Side-chain substitutions in a minibinder for nitrogen regulatory protein P-II

The target is nitrogen regulatory protein P-II from Bacillota, one of a family of signalling proteins that regulate nitrogen metabolism. Its site combines a largely hydrophobic face of beta strands with a stretch of helices and loops rich in aromatic residues.

Target sequence: MKILFIVINNEEHLRELVEEFAENDIKGGTILESKGLGNLTNKYIEEGYFTYLKIFMPSPINYNKTIFLVLDDEKIDIAKKCVRKILGDMSKANTGIMFTLNVDDVEGLTK

Starting binder, 85 residues in three helices: SRPARMATAQMGMSAVLNFAMVLLESFSEGRVTEEAVERLMRAMLEYAVRVLERRGFTEEEIEGFIMAFREVLDVLMREVRRRAH

A model of the two together, with the target as the first chain:
């Protein structure tokens, strides 16, 4: 089992990705927002509050939708293909970020 | 190169912070436990560190990344706990 974590910066891509997942029998997934805490963080960034973060993030963070999927190994590969189809070459287009986390390394998620 | 590594680190920081903020919003709304938040945050940071190591980041650059993440996390955890009162 793995967690697929996808940060999308475009609502049209989010809708297209959800449709593509449905076409490929990828079910579930949680769409989450961080708008409240994100606004607080950006306020502190603009005020110059953070010392270390300034080095990495000199400007406000753009807050987007996040998709969180728990999938077995077969479905994770299918889901990654769906993401690449909709978002394209993410390194060139800067359309989003995708990464995978191994669920076996994180106890307590199933409780 | 250093400019390419910094661009990678900036994208990585944005992703892990978005994950952390999303997870903490879910915690404040009662959808996840504090224990799950702590475990997922640790796993995400460890994953991010492994990625930076494979991309050739120096130990000092990685330490800076961890410090930046923890700096923001401390603020957010205080806000979430304050809302619980």
């Amino acid at each position: 089992m793995k967690i697929l974590f996808i940060v999308i910066n475009n609502e049209e891509h989010l809708r297209e990705l959800v449709e593509e997942f449905a076409e490929n029998d990828i079910k579930g997934g949680t769409i989450l927002e961080s708008k409240g805490l994100g606004n607080l963080t950006n306020k502190y960034i603009e005020e110059g509050y953070f010392t270390y973060l300034k080095i990495f993030m000199p400007s406000p963070i753009n807050y987007n939708k996040t998709i969180f999927l728990v999938l077995d190994d077969e479905k994770i590969d299918i889901a990654k293909k769906c993401v690449r189809k909709i978002l394209g070459d993410m390194s060139k287009a800067n359309t989003g970020i995708m990464f995978t986390l191994n669920v076996d390394d994180v106890e307590g998620l199933t409780k | 190169s250093r400019p390419a590594r910094m661009a990678t680190a900036q994208m990585g920081m944005s992703a892990v912070l978005n994950f952390a903020m999303v997870l903490l919003e879910s915690f404040s709304e009662g959808r996840v436990t504090e224990e799950a938040v702590e475990r997922l945050m640790r796993a995400m940071l460890e994953y991010a560190v492994r990625v930076l190591e494979r991309r050739g980041f120096t130990e000092e650059e990685i330490e800076g990344f961890i410090m930046a993440f923890r700096e923001v996390l401390d603020v957010l955890m205080r806000e979430v706990r304050r809302r619980a009162h």

Binder helix 1 spans both parts of the site, meeting target Phe5, Leu32 and Phe56. Helix 2 lies against target Phe99 and Leu101, and helix 3 against target Phe50, Tyr52, Leu53 and Phe56. All structures and effects on binding described here are computed, not measured in a laboratory.

Predicted binding for the double mutant E25M, E71F is weaker than for the starting design. Binder Glu25 originally hydrogen-bonds to the target backbone at Gly36 and Leu37, and Glu71 does so at target Thr51, Tyr52 and Leu53. Nonpolar replacements are unlikely to keep these bonds, although the mutant cannot be placed reliably enough to tell.

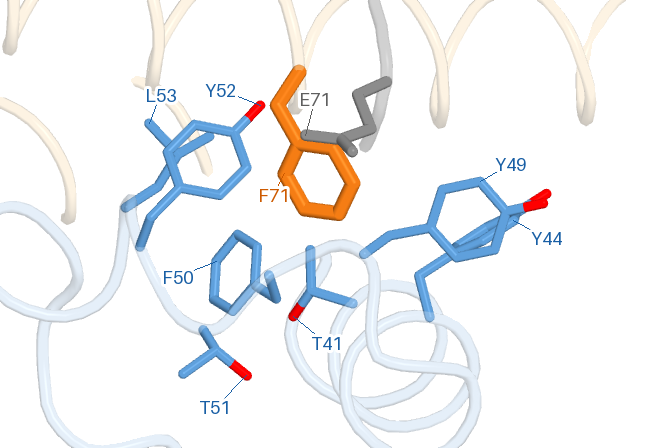
E71F near target Phe50, Thr51, Tyr52 and Leu53, with the old side chain gray, the new one orange and target residues blue. These views use one predicted model apiece and draw its polar contacts as dashes; a bond that most other predictions lack is treated as absent in the text.

The F19L, E25N pair seems to do nothing to modelled binding. Binder Leu19 meets target Phe5 as the phenylalanine does, while the shorter Asn25 loses hold of target Gly36 and Leu37, and the binder shifts. The Glu25 bonds thus look dispensable, which casts suspicion on E71F in the previous mutant.

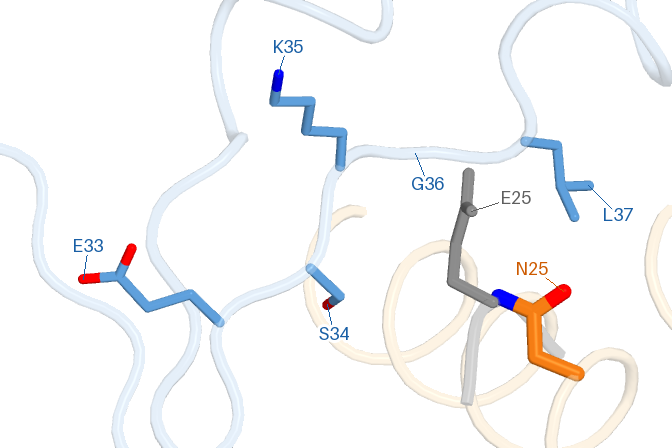
E25N beside the target loop from Glu33 to Leu37.

Should R31F be adopted, the target is expected to be held about as tightly. In a binder loop, the arginine grazes target Leu32; in the shifted mutant complex, the phenylalanine only grazes target Glu107 and Gly108. The ring apparently finds nowhere to bury itself.

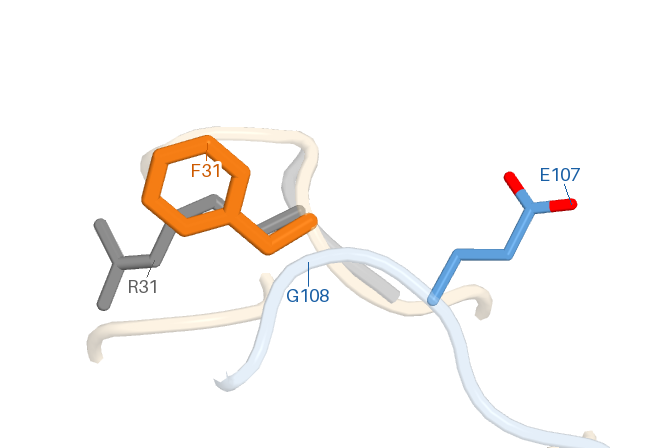
R31F near target Glu107 and Gly108, with the old binder laid onto the new pose.

A68I is probably indistinguishable from the starting design in predicted affinity. The binder shifts, but isoleucine meets the same target residues as alanine: Tyr52, Leu53 and Phe56. The extra bulk reaches no new partner.

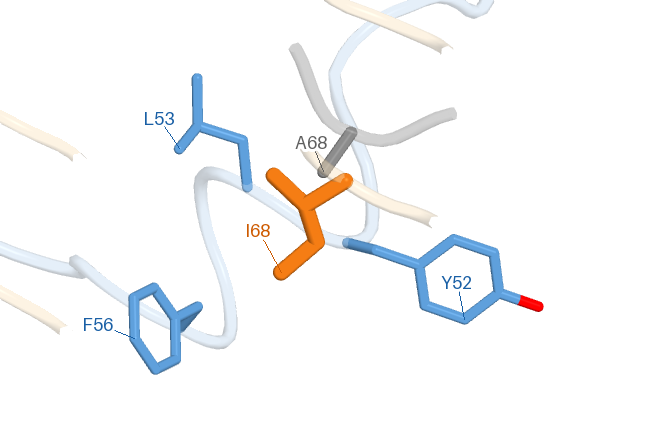
A68I against target Tyr52, Leu53 and Phe56.

Predicted binding for the Y47A mutant is far stronger than for the starting design. Both side chains touch target Phe99, but elsewhere binder Met11 gains target Val7, Gln10 gains target Pro58, and Ser14 bonds to the backbone of target Ile61, while some other contacts lapse. The tyrosine plausibly crowds the strand face, and a methyl group lets the helices settle. This mutant becomes the best design so far.

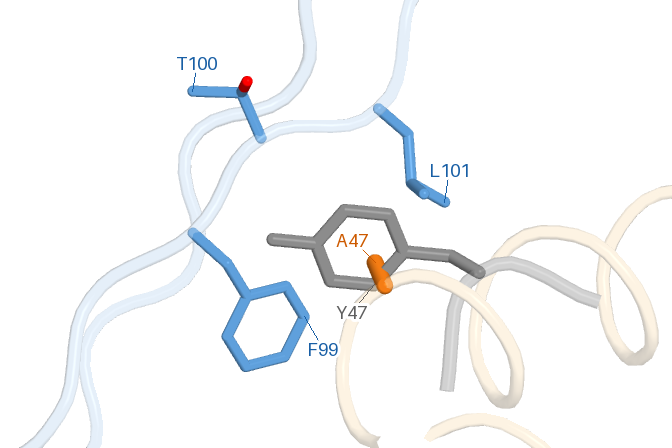
Y47A beside target Phe99, Thr100 and Leu101.

Added to that design, V72M seems to leave computed binding unchanged. Binder Val72 rests against target Phe50 and Leu53, which the more flexible methionine only brushes. Helix 1 trades some contacts, losing the bond from Gln10 to the backbone of target Phe56. Valine stays.

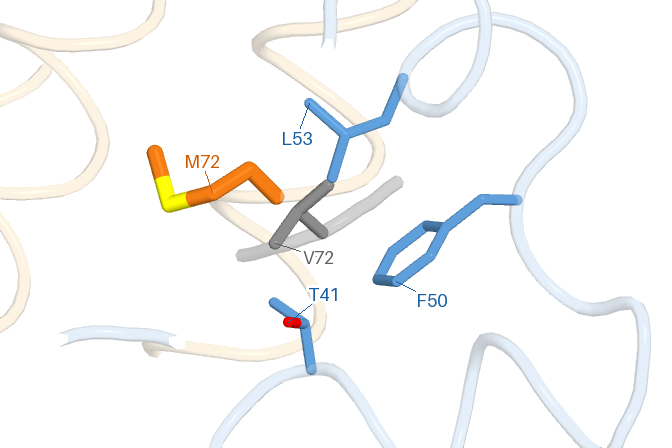
V72M near target Thr41, Phe50 and Leu53.

With A43S and A48I together, the target is predicted to be held more tightly. Binder residue 43 only skims target Leu101 in either form, whereas Ile48 reaches target Phe99 from a position where alanine has no steady partner. Binder Asn18 also gains a hydrogen bond to target Thr66. Added hydrophobic contact is a likely explanation, though this mutant cannot separate the substitutions. Both are carried forward.

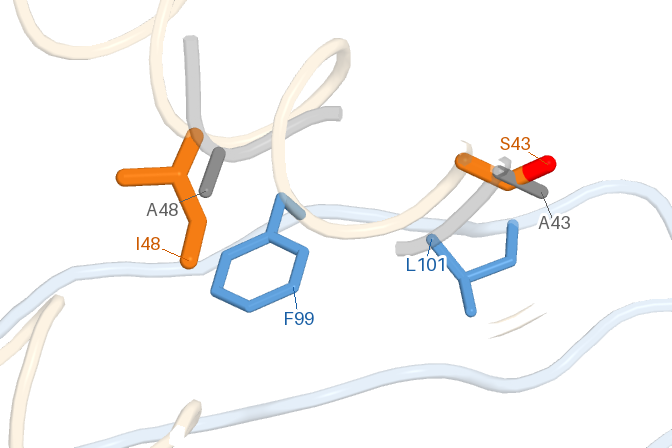
A43S and A48I with target Phe99 and Leu101.

L23K is probably level with the best design so far in modelled affinity. Binder Leu23 makes only glancing contact with target Leu109, and lysine makes no lasting contact, so its charge can presumably remain in water. Leucine is retained.

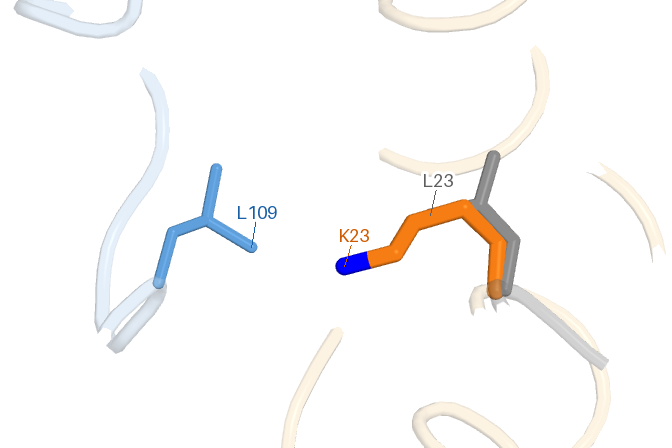
L23K near target Leu109.

Computed binding for the V22Y mutant is stronger than for the best design so far. Binder Val22 touches target Leu32 and Phe68. Tyrosine keeps both, extends to target Thr30 and Leu109, and hydrogen-bonds to the Leu109 backbone; binder Phe19 also gains target Leu32 and Phe68. A ring with a polar tip appears to suit a hydrophobic patch bordered by accessible backbone. V22Y is carried forward.

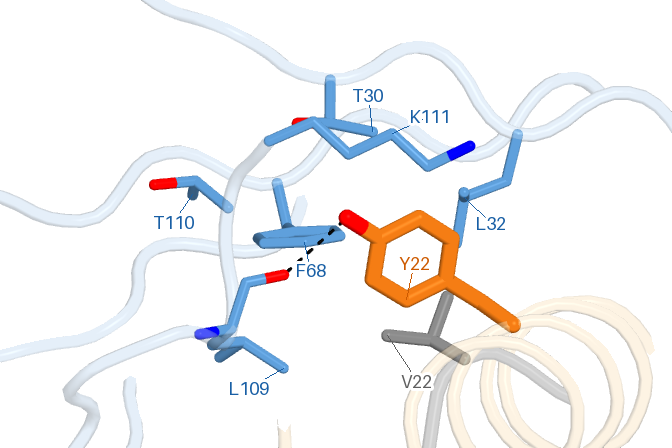
V22Y among target Thr30, Leu32, Phe68 and Leu109.

The A15K substitution seems to hurt predicted binding severely. Binder Ala15 lies just within reach of target Val7, Thr66 and Phe99, and the mutant yields no dependable arrangement of the complex. A long, charged side chain probably lacks both room and water over this mostly nonpolar surface. Alanine stays.

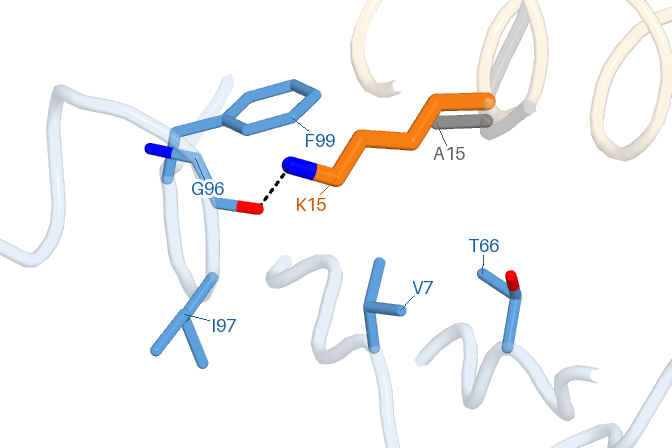
A15K near target Val7, Thr66 and Phe99.

Should the reversion S43A be adopted, the target is expected to be held equally tightly. Binder Ser43 now rests on target Leu101, while alanine lightly touches target Leu101 and Val103. A new salt bridge from binder Arg39 to target Asp105 brings no evident benefit. Serine remains, but the earlier gain most likely belongs to A48I.

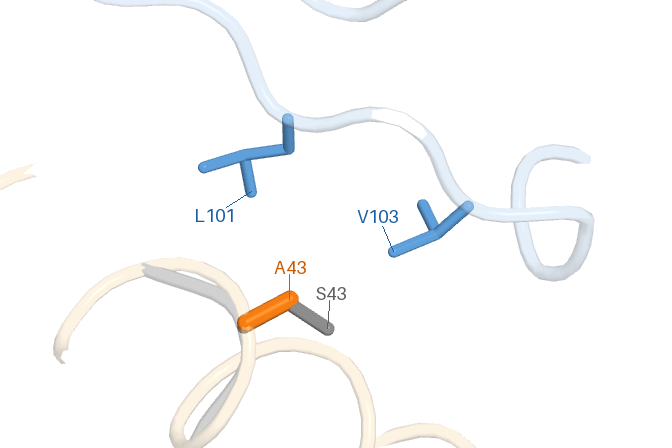
S43A beside target Leu101 and Val103.

A4L is probably indistinguishable from the best design so far in computed affinity. Leucine firms up alanine's faint contact with target Asn94, but a polar loop residue presumably offers little hydrophobic reward. The substitution is not kept.

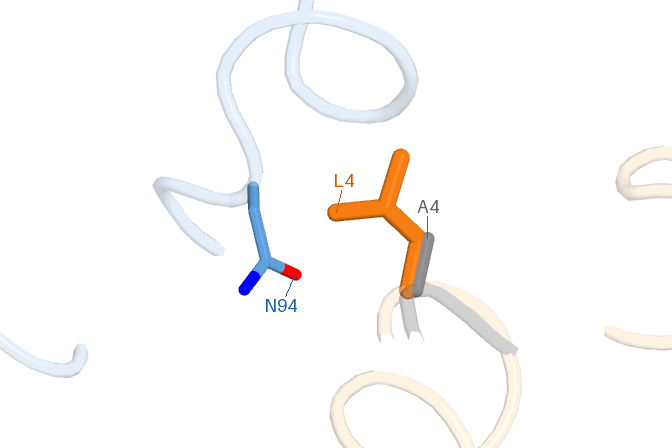
A4L beside target Asn94.

Predicted binding for the N18D, V75L mutant is level with the best design so far. Binder Asp18, similar in shape to asparagine, preserves the hydrogen bond to target Thr66 and the contacts with target Leu32 and Ser34. Binder Leu75 keeps target Leu40, Tyr44 and Phe50, exchanging Tyr49 for Thr41. Both largely repeat the old interactions, and neither is kept.

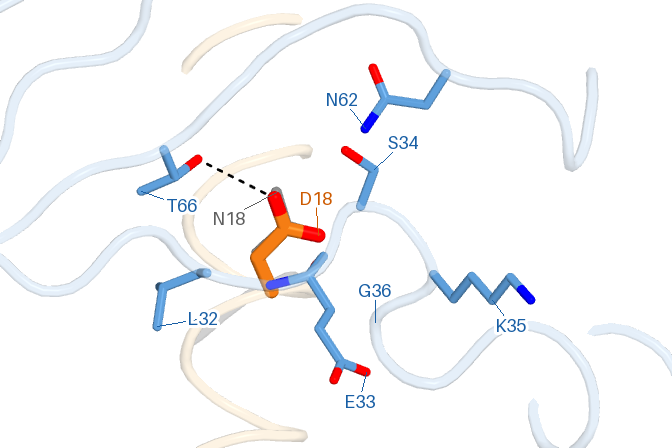
N18D near target Leu32, Ser34, Asn62 and Thr66.

The A7Q substitution seems to make no difference to modelled binding. Glutamine hydrogen-bonds to target Asn94, which alanine scarcely reaches, while binder Asn18 loses target Ser34. The new bond may merely replace bonds to water, and alanine is retained.

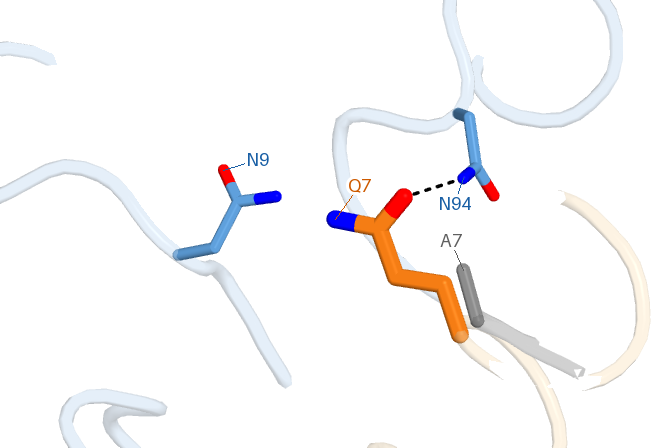
A7Q near target Asn9 and Asn94.

With Q10Y and A15W together, the target is predicted to be held far more weakly. Binder Gln10 lies against target Phe56 and bonds to its backbone; tyrosine moves instead to target Met57, Pro58, Ser59 and Tyr63. Binder Trp15 presses on target Phe5, Val7 and Phe99, while binder Met44 loses target Phe5 and Phe99. Tryptophan may wedge helix 2 away from the strands, consistent with A15K, but Q10Y could share the blame. Neither is kept.

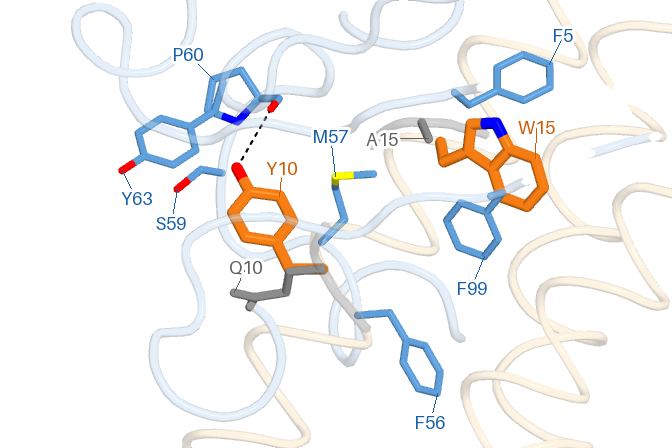
Q10Y and A15W with target Phe5, Phe56, Met57, Tyr63 and Phe99.

V75L alone probably matches the best design so far in predicted affinity. Leucine keeps valine's contacts with target Leu40, Tyr44 and Phe50 but loses Tyr49, suggesting that this patch accepts either aliphatic side chain. The backbone bond from binder Gln10 again lapses without apparent cost. Valine stays.

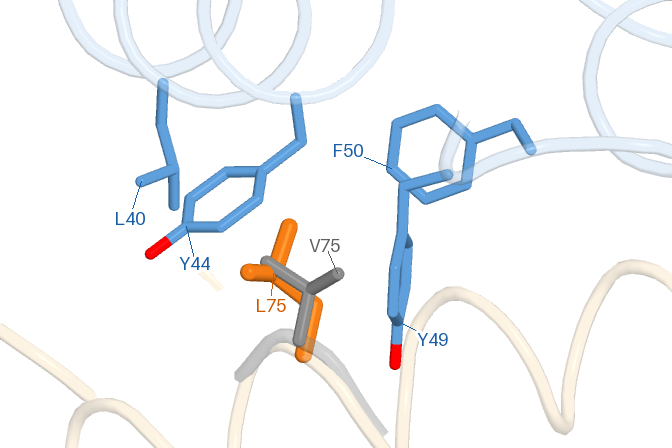
V75L among target Leu40, Tyr44, Tyr49 and Phe50.

The best design overall carries V22Y, A43S, Y47A and A48I, and is predicted to bind far better than the start.

Its sequence: SRPARMATAQMGMSAVLNFAMYLLESFSEGRVTEEAVERLMRSMLEAIVRVLERRGFTEEEIEGFIMAFREVLDVLMREVRRRAH

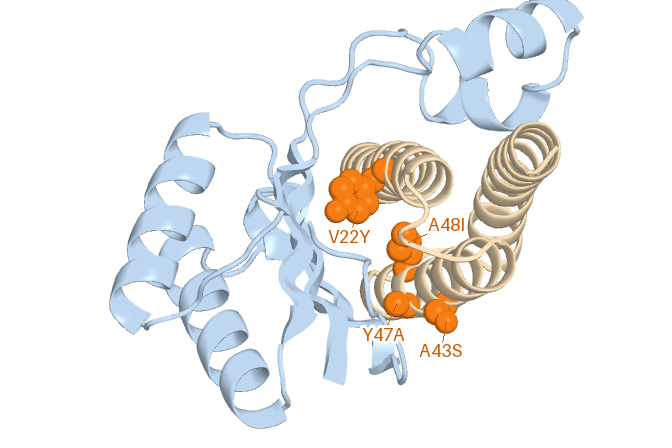
The whole final complex, with the target pale blue, the binder pale orange and the side chains that differ from the start as orange spheres.

The predictions favor a binder whose side-chain sizes complement the target's strand face. Near target Phe99, that means alanine at binder position 47 and, most likely, a larger aliphatic residue such as isoleucine at 48. Tyrosine is favored at binder position 22, where it covers target Leu32 and Phe68 and bonds to the backbone of Leu109. Binder Met11, Phe19 and Met44 supply further hydrophobic contact with the strands.

Against the target's helical stretch, the favored design presents nonpolar residues at binder positions 13, 17, 68, 72 and 75, with some latitude in size at the last three. Binder Glu71 bonds to the target backbone there and is probably worth preserving. Changes at binder positions 4, 7, 23 and 31 offer little, even when they add a contact. The predictions argue most strongly against a large ring at binder position 47 and against a charged or, probably, any bulky side chain at position 15.